Mutating a minibinder against the putative oxidoreductase EphD

The target was the putative oxidoreductase EphD from Collinsella, possibly a single domain of it: MDFTVENAGTTIACREYAGPDVSPDTPALVCVHGACVDGTFFDSIACELSRNYRVIAYDRRGCGGSSEAADGSYDLAAQAADLQAVIEYVGAPTNVLAHSAGTLVALELLRTGPHLVARAILHEPAVSAEGIGMGAAPVLLDMIAAGKVSRALRLFLGALGDLDPEAPGTTEVEAKHALRNGRCFMANEYGTNMTYAPDWERARASKAVSAVFLGELSVGTPREAGTRAAAEYLDCPLMTIPGAHNGLRDRPVTAANAVRDALNR

The starting binder had this sequence: DYKYEMIEFIYKIMFIMYKNGLFKDDDLFDELKDILEKFEELYDMLEDNDNDDEDLDEYFDEFEEVAEEFLDLMDKWFDKFE

Predicted complex (target, then binder):
Amino acid sequence: MDFTVENAGTTIACREYAGPDVSPDTPALVCVHGACVDGTFFDSIACELSRNYRVIAYDRRGCGGSSEAADGSYDLAAQAADLQAVIEYVGAPTNVLAHSAGTLVALELLRTGPHLVARAILHEPAVSAEGIGMGAAPVLLDMIAAGKVSRALRLFLGALGDLDPEAPGTTEVEAKHALRNGRCFMANEYGTNMTYAPDWERARASKAVSAVFLGELSVGTPREAGTRAAAEYLDCPLMTIPGAHNGLRDRPVTAANAVRDALNR
Amino acid sequence: DYKYEMIEFIYKIMFIMYKNGLFKDDDLFDELKDILEKFEELYDMLEDNDNDDEDLDEYFDEFEEVAEEFLDLMDKWFDKFE
């Protein structure tokens, strides 16, 4: 069921995945997508999780069916305010499942309004081993500054490629969505994520993060170091799950099992 | 230096796209494979040769040409979806 949430003039498109056995008392799970995608990134895992949760995925500002930022702001404070508005509409507190760049949004919400989050799972947080935003490649930042946003985006999409040999190839529809959603990300978010420093002390003190997820096929990549560091800073379990960076989409049954396990700890 | 970082960045992207089979159902996949092979041959030659300044400049020029072939290939593929 599709609905919208307003936040200070920005319209946030949301989708609730209907499970036949869920009721108003069923716990909610709000899903926060990463770069160059929209809430449909969670379609496959939400199909599994909607048996146990009221699953809501929303499109971050400038993505999918959501409007561009009414105030022109795409920083993490504005993104966290959108997440807060979604959670309040659904019925606070909710569980949160965040992926990649979406984990920075969840971490910012844990700084500003930790009471809104029941339990959170952070899949492959977009941070370096030093615990700051994973960062923009200098070559891509130079391209963006020179007005070559489309080329920077195409290189970035190439770099996001999943090393999971069992992952399906990119469809034409997915490529079109990635280009549309990614243009806003590259123009408005990519450089900013380089400077974001999560408030790890506040996030840890909230005790909301139940687990940090690492893909088995992300072991040995730069994503491993930052993901392990996040789990250490949060003082929470690191769970290694099948698949790579896009494993929530590509391996939905095993990912859903891991989510249920982490949320019931 | 910045030039080496850019070359390595482009190589990693080509390798990821090849491994994922991004173009696998497209005529452009054979072109990606050929470009990646050219890049790998240049990289091997760089590792095997003496490091005088003239040799380095020639390697940079050749890497830039191969990187431009890759960027043109990406444009051909992505232009289909824009």

All structures and effects described here were computed, and none was confirmed by experiment.

The mutant carrying F9→Q was predicted to bind far more weakly than the starting design, which served as the first reference. In the binder's first helix, F9 had rested against the target's A137, V139 and L140, a patch of small and branched nonpolar side chains. Glutamine put a polar amide in place of the ring, and the mutant could no longer be positioned reliably on the target. The patch probably needed a large hydrophobic partner. F9 was retained.

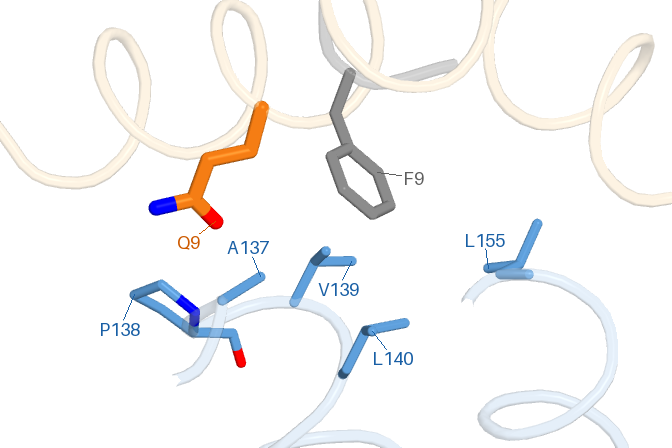
F9→Q beside target residues A137, V139, L140 and L155, with the old side chain in gray, the new one in orange and the target's residues in blue. Each close-up shows one of several predicted models, with close polar atoms joined by dashes; the description keeps to bonds found in a majority of the models.

With Y2→F and L71→S, predicted binding came out much weaker than for the reference. Y2, near the start of the first helix, had formed a hydrogen bond to the target's D142, and phenylalanine lacks the hydroxyl for it. L71, in the third helix, had lain against the target's R151 and L155, which serine is too short and polar to cover in the same way. No dependable complex emerged, either loss could have been responsible, and both mutations were dropped.

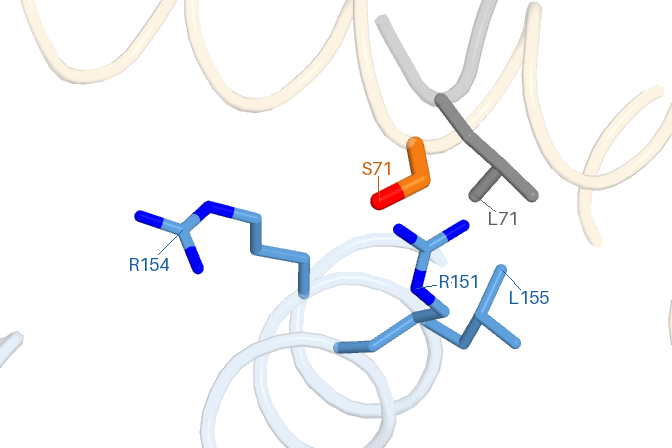
L71→S with the target's R151, R154 and L155.

The model indicated that W77→Y strengthened the interface. The tryptophan, in the third helix, had touched the target's A175, whereas the smaller tyrosine made no persistent contact with the target. The contacts therefore did not explain the gain, although they showed that a tryptophan was not required here. This mutant became the reference.

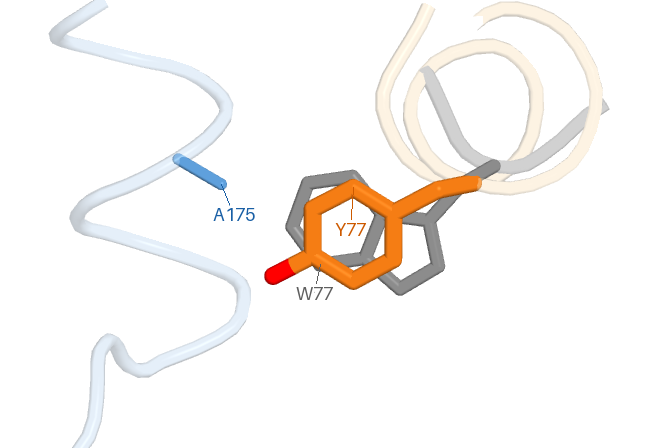
W77→Y near the target's A175.

Relative to the reference, M74→V, F78→E and F81→R together made the predicted interaction far weaker. All three sat in the third helix, where M74 had met the target's R154 and L155, F78 its R154, L157 and L179, and F81 its E172, A175 and K176. The new charges might seem to suit R154 and E172, but the mutant had no reliable binding pose. A likely reason is that the rings had covered nonpolar surface, including the carbon stems of charged residues, which a charged replacement covers poorly. The reference was unchanged.

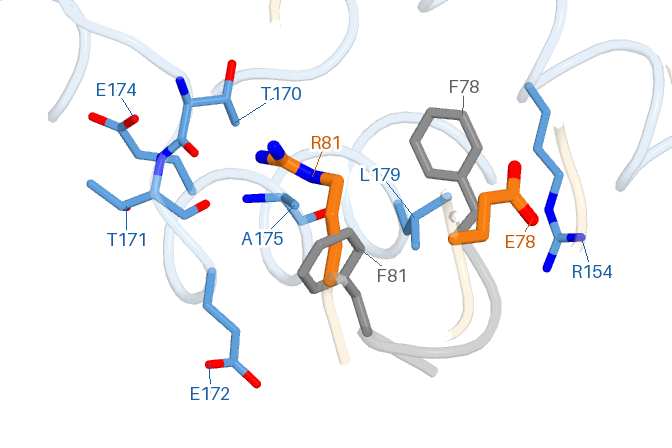
F78→E and F81→R, with the mutant overlaid on the earlier design's pose, near the target's R154, E172, A175 and L179.

Introducing I10→Y and I13→T into the first helix raised predicted binding. I10 had touched only the target's L155, while the longer tyrosine reached V139 as well. T13 stayed against the target's G158 and A159 but gave up isoleucine's contact with L155. Elsewhere, the binder's Y2 settled against the target's P138 and hydrogen bonded to D142, and L71 reached the target's M143. A larger ring alongside a smaller neighbor may have let the helix sit better, though the two effects were not separated. Both mutations entered the reference.

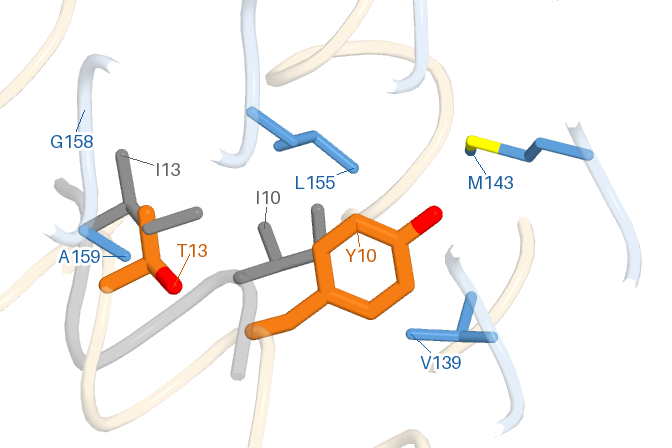
I10→Y and I13→T with the target's V139, M143, L155, G158 and A159.

The mutant with Y10→Q fell far short of the reference in predicted binding. Glutamine lost the target's V139 and only grazed L155, and a new contact between the binder's F81 and the target's K176 did not compensate. Since both isoleucine and tyrosine had served at this position, the result suggested that it needed nonpolar bulk against those aliphatic side chains. Y10 stayed.

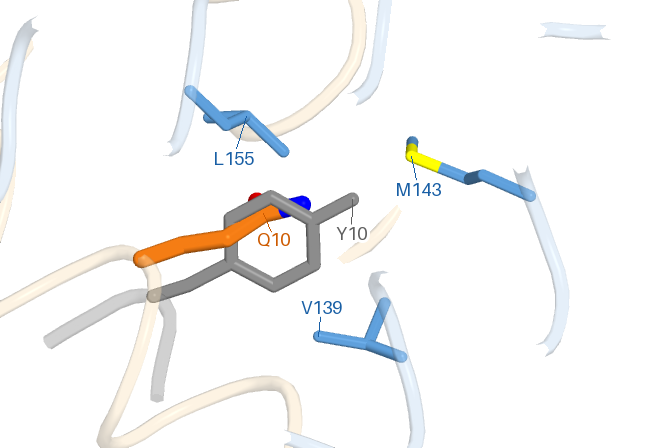
Y10→Q with the target's V139, M143 and L155.

With N20→S and L32→F, computed binding came out stronger than for the reference. At the end of the first helix, N20 had been touching L163 in a target loop, and serine lay against G161 and D162 of that loop instead. A short side chain may fit more easily beside glycine, where the backbone is exposed. Position 32, in the second helix, had no lasting target contact with either residue, but an indirect contribution could not be excluded. Both mutations were carried forward.

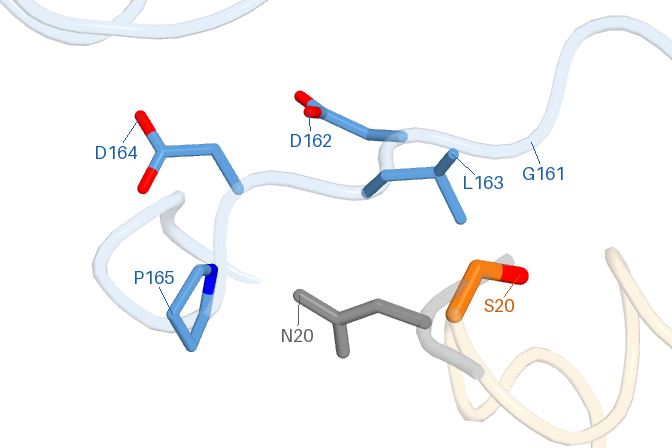
N20→S beside the target segment from G161 to P165.

According to the model, E68→Y and F81→V weakened the interface. E68, in the third helix, had formed a salt bridge with the target's R151, and the uncharged tyrosine made no stable contact in its place. V81 still met the target's E172 and A175 and added K176, while the binder's M74 picked up the target's L155. These additions may have been worth less than the lost charge pair or the broad face of the ring. Neither mutation was kept.

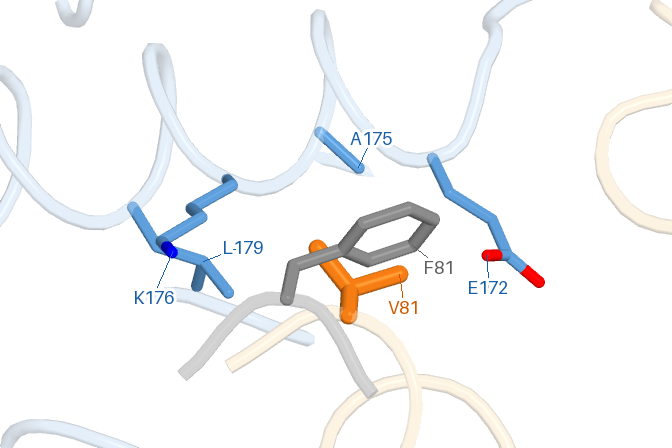
F81→V with the target's E172, A175, K176 and L179.

Relative to the reference, Y2→R, M14→A and D30→E made the predicted interaction stronger. Arginine preserved tyrosine's packing against the target's P138 and replaced the hydrogen bond to D142 with a salt bridge. Positions 14 and 30, in the first and second helices, had no regular target contact before or after, and the binder's L71 lost touch with the target's M143. The new charge pair was the most visible explanation, though it was not tested alone. All three mutations joined the reference.

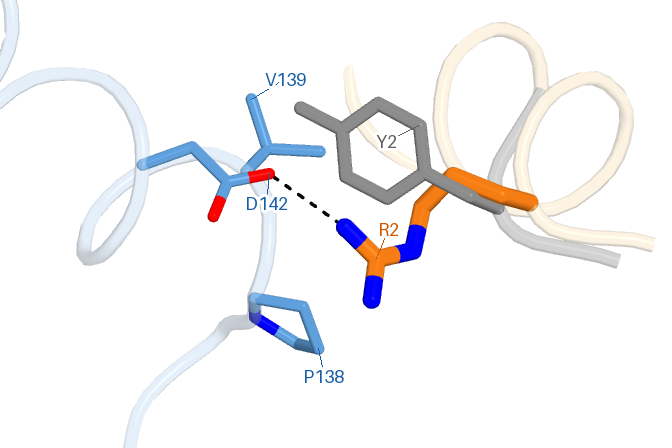
Y2→R with the target's P138, V139 and D142.

Introducing L22→M and F78→Y left predicted binding about the same. Position 22, in a binder loop, did not engage the target with either side chain. Y78 lay against the target's R154, L157 and L179 just as phenylalanine had, so this site apparently accepted a hydroxyl with the ring still in place. With no clear gain, the reference stood.

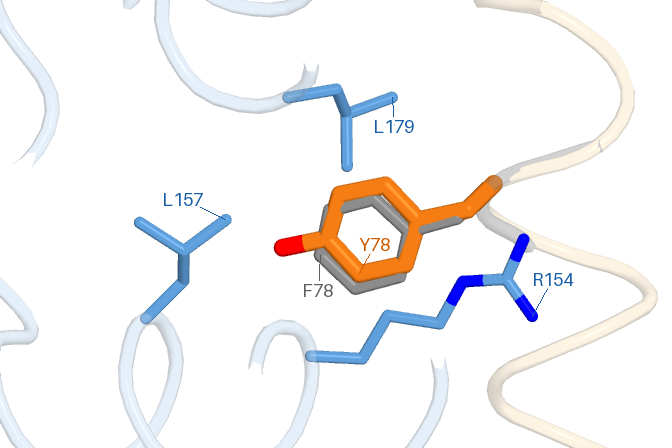
F78→Y with the target's R154, L157 and L179.

The mutant carrying R2→E and F81→M was predicted to bind much less well than the reference. Glutamate lost both the packing on the target's P138 and the salt bridge to D142, whose negative charge would be expected to repel it. Methionine only brushed the target's A175, K176 and L179, where phenylalanine had rested on E172 and A175. The binder's I16 also lost the target's A159, though L71 regained M143. With both ends of the binder affected, the decline could not be assigned to one mutation, and both were discarded.

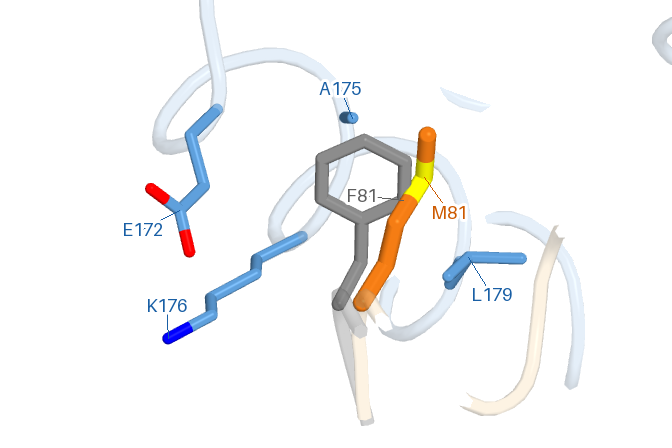
F81→M with the target's E172, A175, K176 and L179.

With I16→T, D34→S and E37→K, modelled binding came out about equal to that of the reference. In the first helix, I16 had touched the target's A159 and G161, and the shorter threonine kept only A159. Positions 34 and 37, in the second helix, made no sustained target contact despite their changes in charge. The contact between position 16 and G161 thus seemed dispensable in this combination, but the mutations were not adopted.

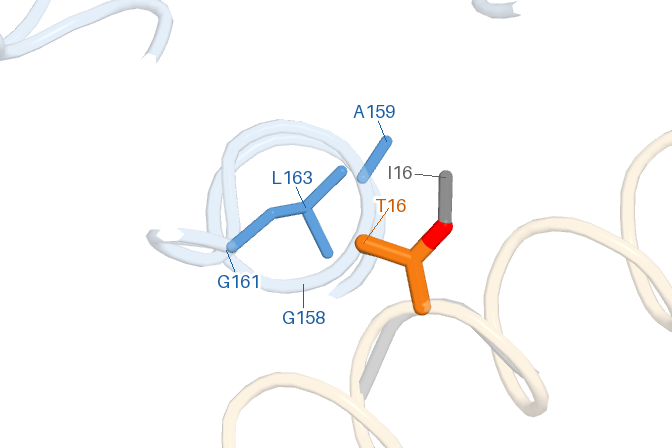
I16→T with the target's G158, A159, G161 and L163.

The model indicated that F9→Y, E68→D and L71→I weakened the interface. Each was chemically conservative, yet each gave something up. Y9 kept the target's A137, V139 and L140 but lost L155, which F9 reached in this reference. I71 also lost L155, keeping only the target's R151. Aspartate, one carbon shorter than glutamate, no longer paired with R151, and the salt bridge from the binder's D72 to that arginine disappeared too. Length and shape probably mattered here as well as chemical class. The reference was retained.

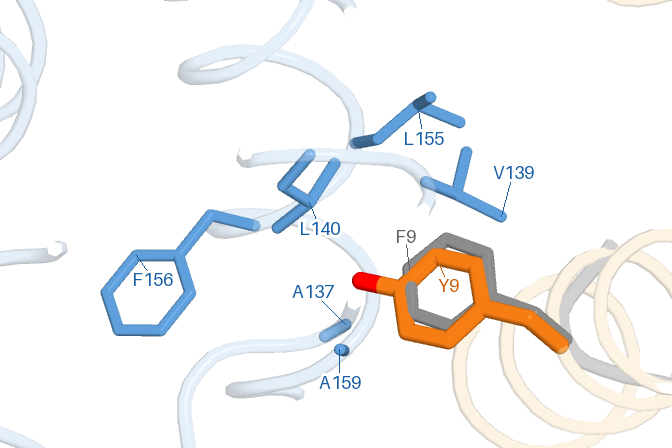
F9→Y with the target's A137, V139, L140, L155, F156 and A159.

Relative to the reference, F9→L, D72→L and M74→H made the predicted interaction far weaker. L9 held the target's L140 and L155 but missed A137 and V139, and L72 could not replace aspartate's salt bridge to R151. H74 kept methionine's packing on the target's R154, hydrogen bonded to its backbone and reached L155. Meanwhile, the binder's T13 lost the target's A159, E68 lost its bridge to R151, and L71 lost L155. The new hydrogen bond apparently could not offset losses across both helices, and none of the mutations was kept.

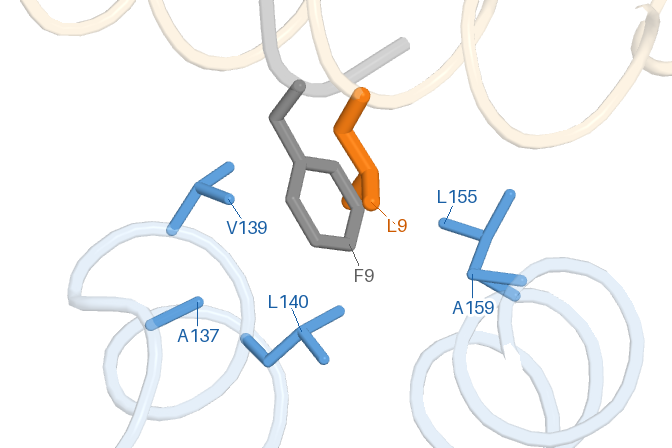
F9→L with the target's A137, V139, L140, L155 and A159.

Introducing E41→A, N51→D and M74→L left predicted binding essentially unchanged. Position 41, in the second helix, and position 51, in a loop, had no consistent target contact in either form. L74 stayed on the target's R154 and added L155, suggesting that leucine could stand in for methionine. The added contact brought no evident benefit, and the reference remained as it was.

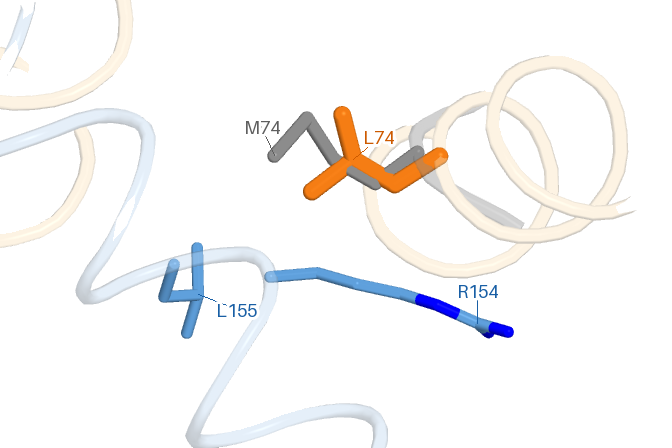
M74→L with the target's R154 and L155.

The mutant with E68→P, F78→L and F81→M lagged far behind the reference in computed binding. Proline removed the salt bridge to the target's R151 and, lacking a backbone amide hydrogen, may have disturbed the third helix. L78 kept the target's R154 and L179 but lost L157, and M81 kept A175 but lost E172. The binder's terminal E82 also lost its salt bridge to R154. The aliphatic replacements seemed to cover less than the rings, though their effect could not be separated from that of the proline. These mutations were dropped.

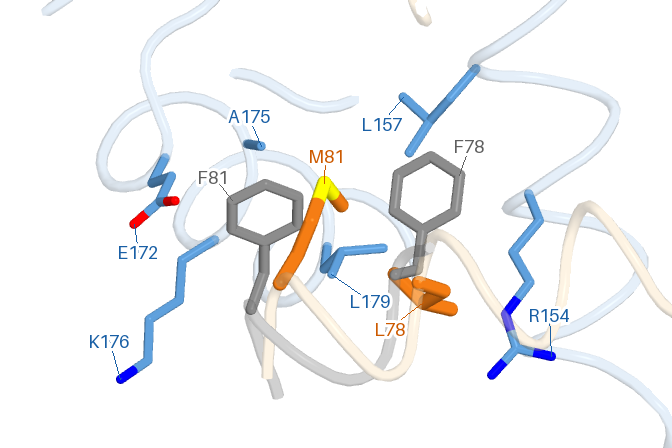
F78→L and F81→M with the target's R154, L157, E172, A175, K176 and L179.

With I7→A and F63→N, predicted binding came out weaker than for the reference. Neither position, in the first and third helices respectively, touched the target consistently before or after, so the contacts offered no explanation. Removing two large hydrophobic side chains may have loosened the packing of the binder itself. Both original residues were kept.

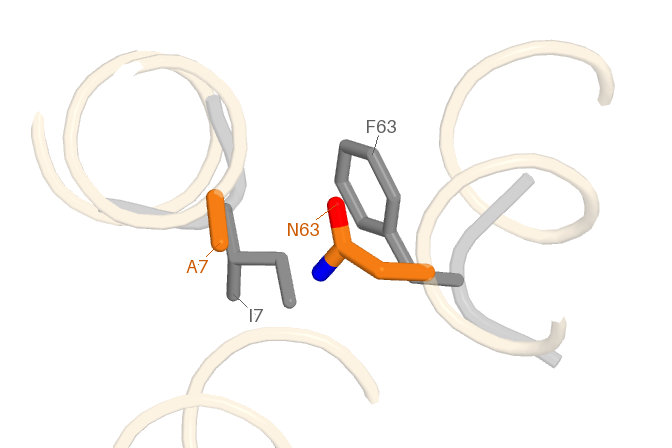
I7→A and F63→N, with no target residue close enough to be drawn.

The best design overall was the reference that combined Y2→R, I10→Y, I13→T, M14→A, N20→S, D30→E, L32→F and W77→Y. It was predicted to bind far better than the starting design, with a confidently modelled interface.

Its sequence was: DRKYEMIEFYYKTAFIMYKSGLFKDDDLFEEFKDILEKFEELYDMLEDNDNDDEDLDEYFDEFEEVAEEFLDLMDKYFDKFE

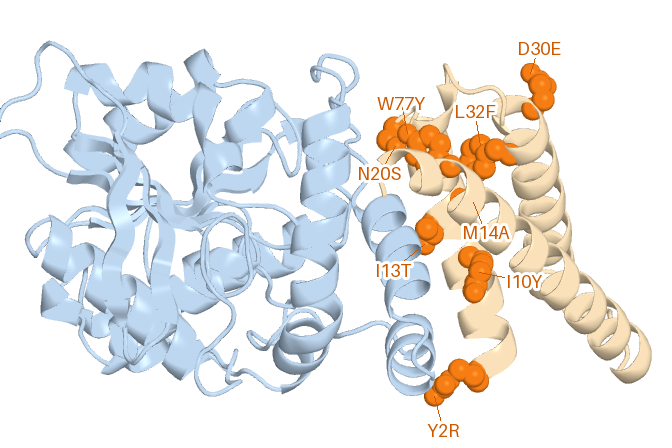
The whole final complex, with the target in pale blue, the binder in pale orange and the side chains that differ from the start as orange spheres.

Against this target, the predictions favored an interface carried by the binder's first and third helices. In the first, they favored phenylalanine at 9 and tyrosine at 10, which together covered the target's A137, V139, L140 and L155, with M6 also resting on V139. The better designs acquired arginine at 2, facing the target's D142, and the small residues threonine at 13 and serine at 20 along the target's G158 to D162, although each arrived with other mutations.

In the third helix, the predictions favored leucine at 71 against the target's L155, methionine or leucine at 74, phenylalanine or tyrosine at 78, phenylalanine at 81, and tyrosine over tryptophan at 77. Around these, the binder's acidic E68, D72, D75 and terminal E82 paired with the target's R151 and R154.

The clearest thing to avoid was glutamine at 9 or 10, each sufficient alone for a large predicted loss. Within combined mutants, the predictions also disfavored an acid at 2, charged or aliphatic replacements for the rings at 78 and 81, changes that broke the salt bridges to the target's R151, and the removal of hydrophobic bulk at 7 and 63, even without any steady contact there with the target.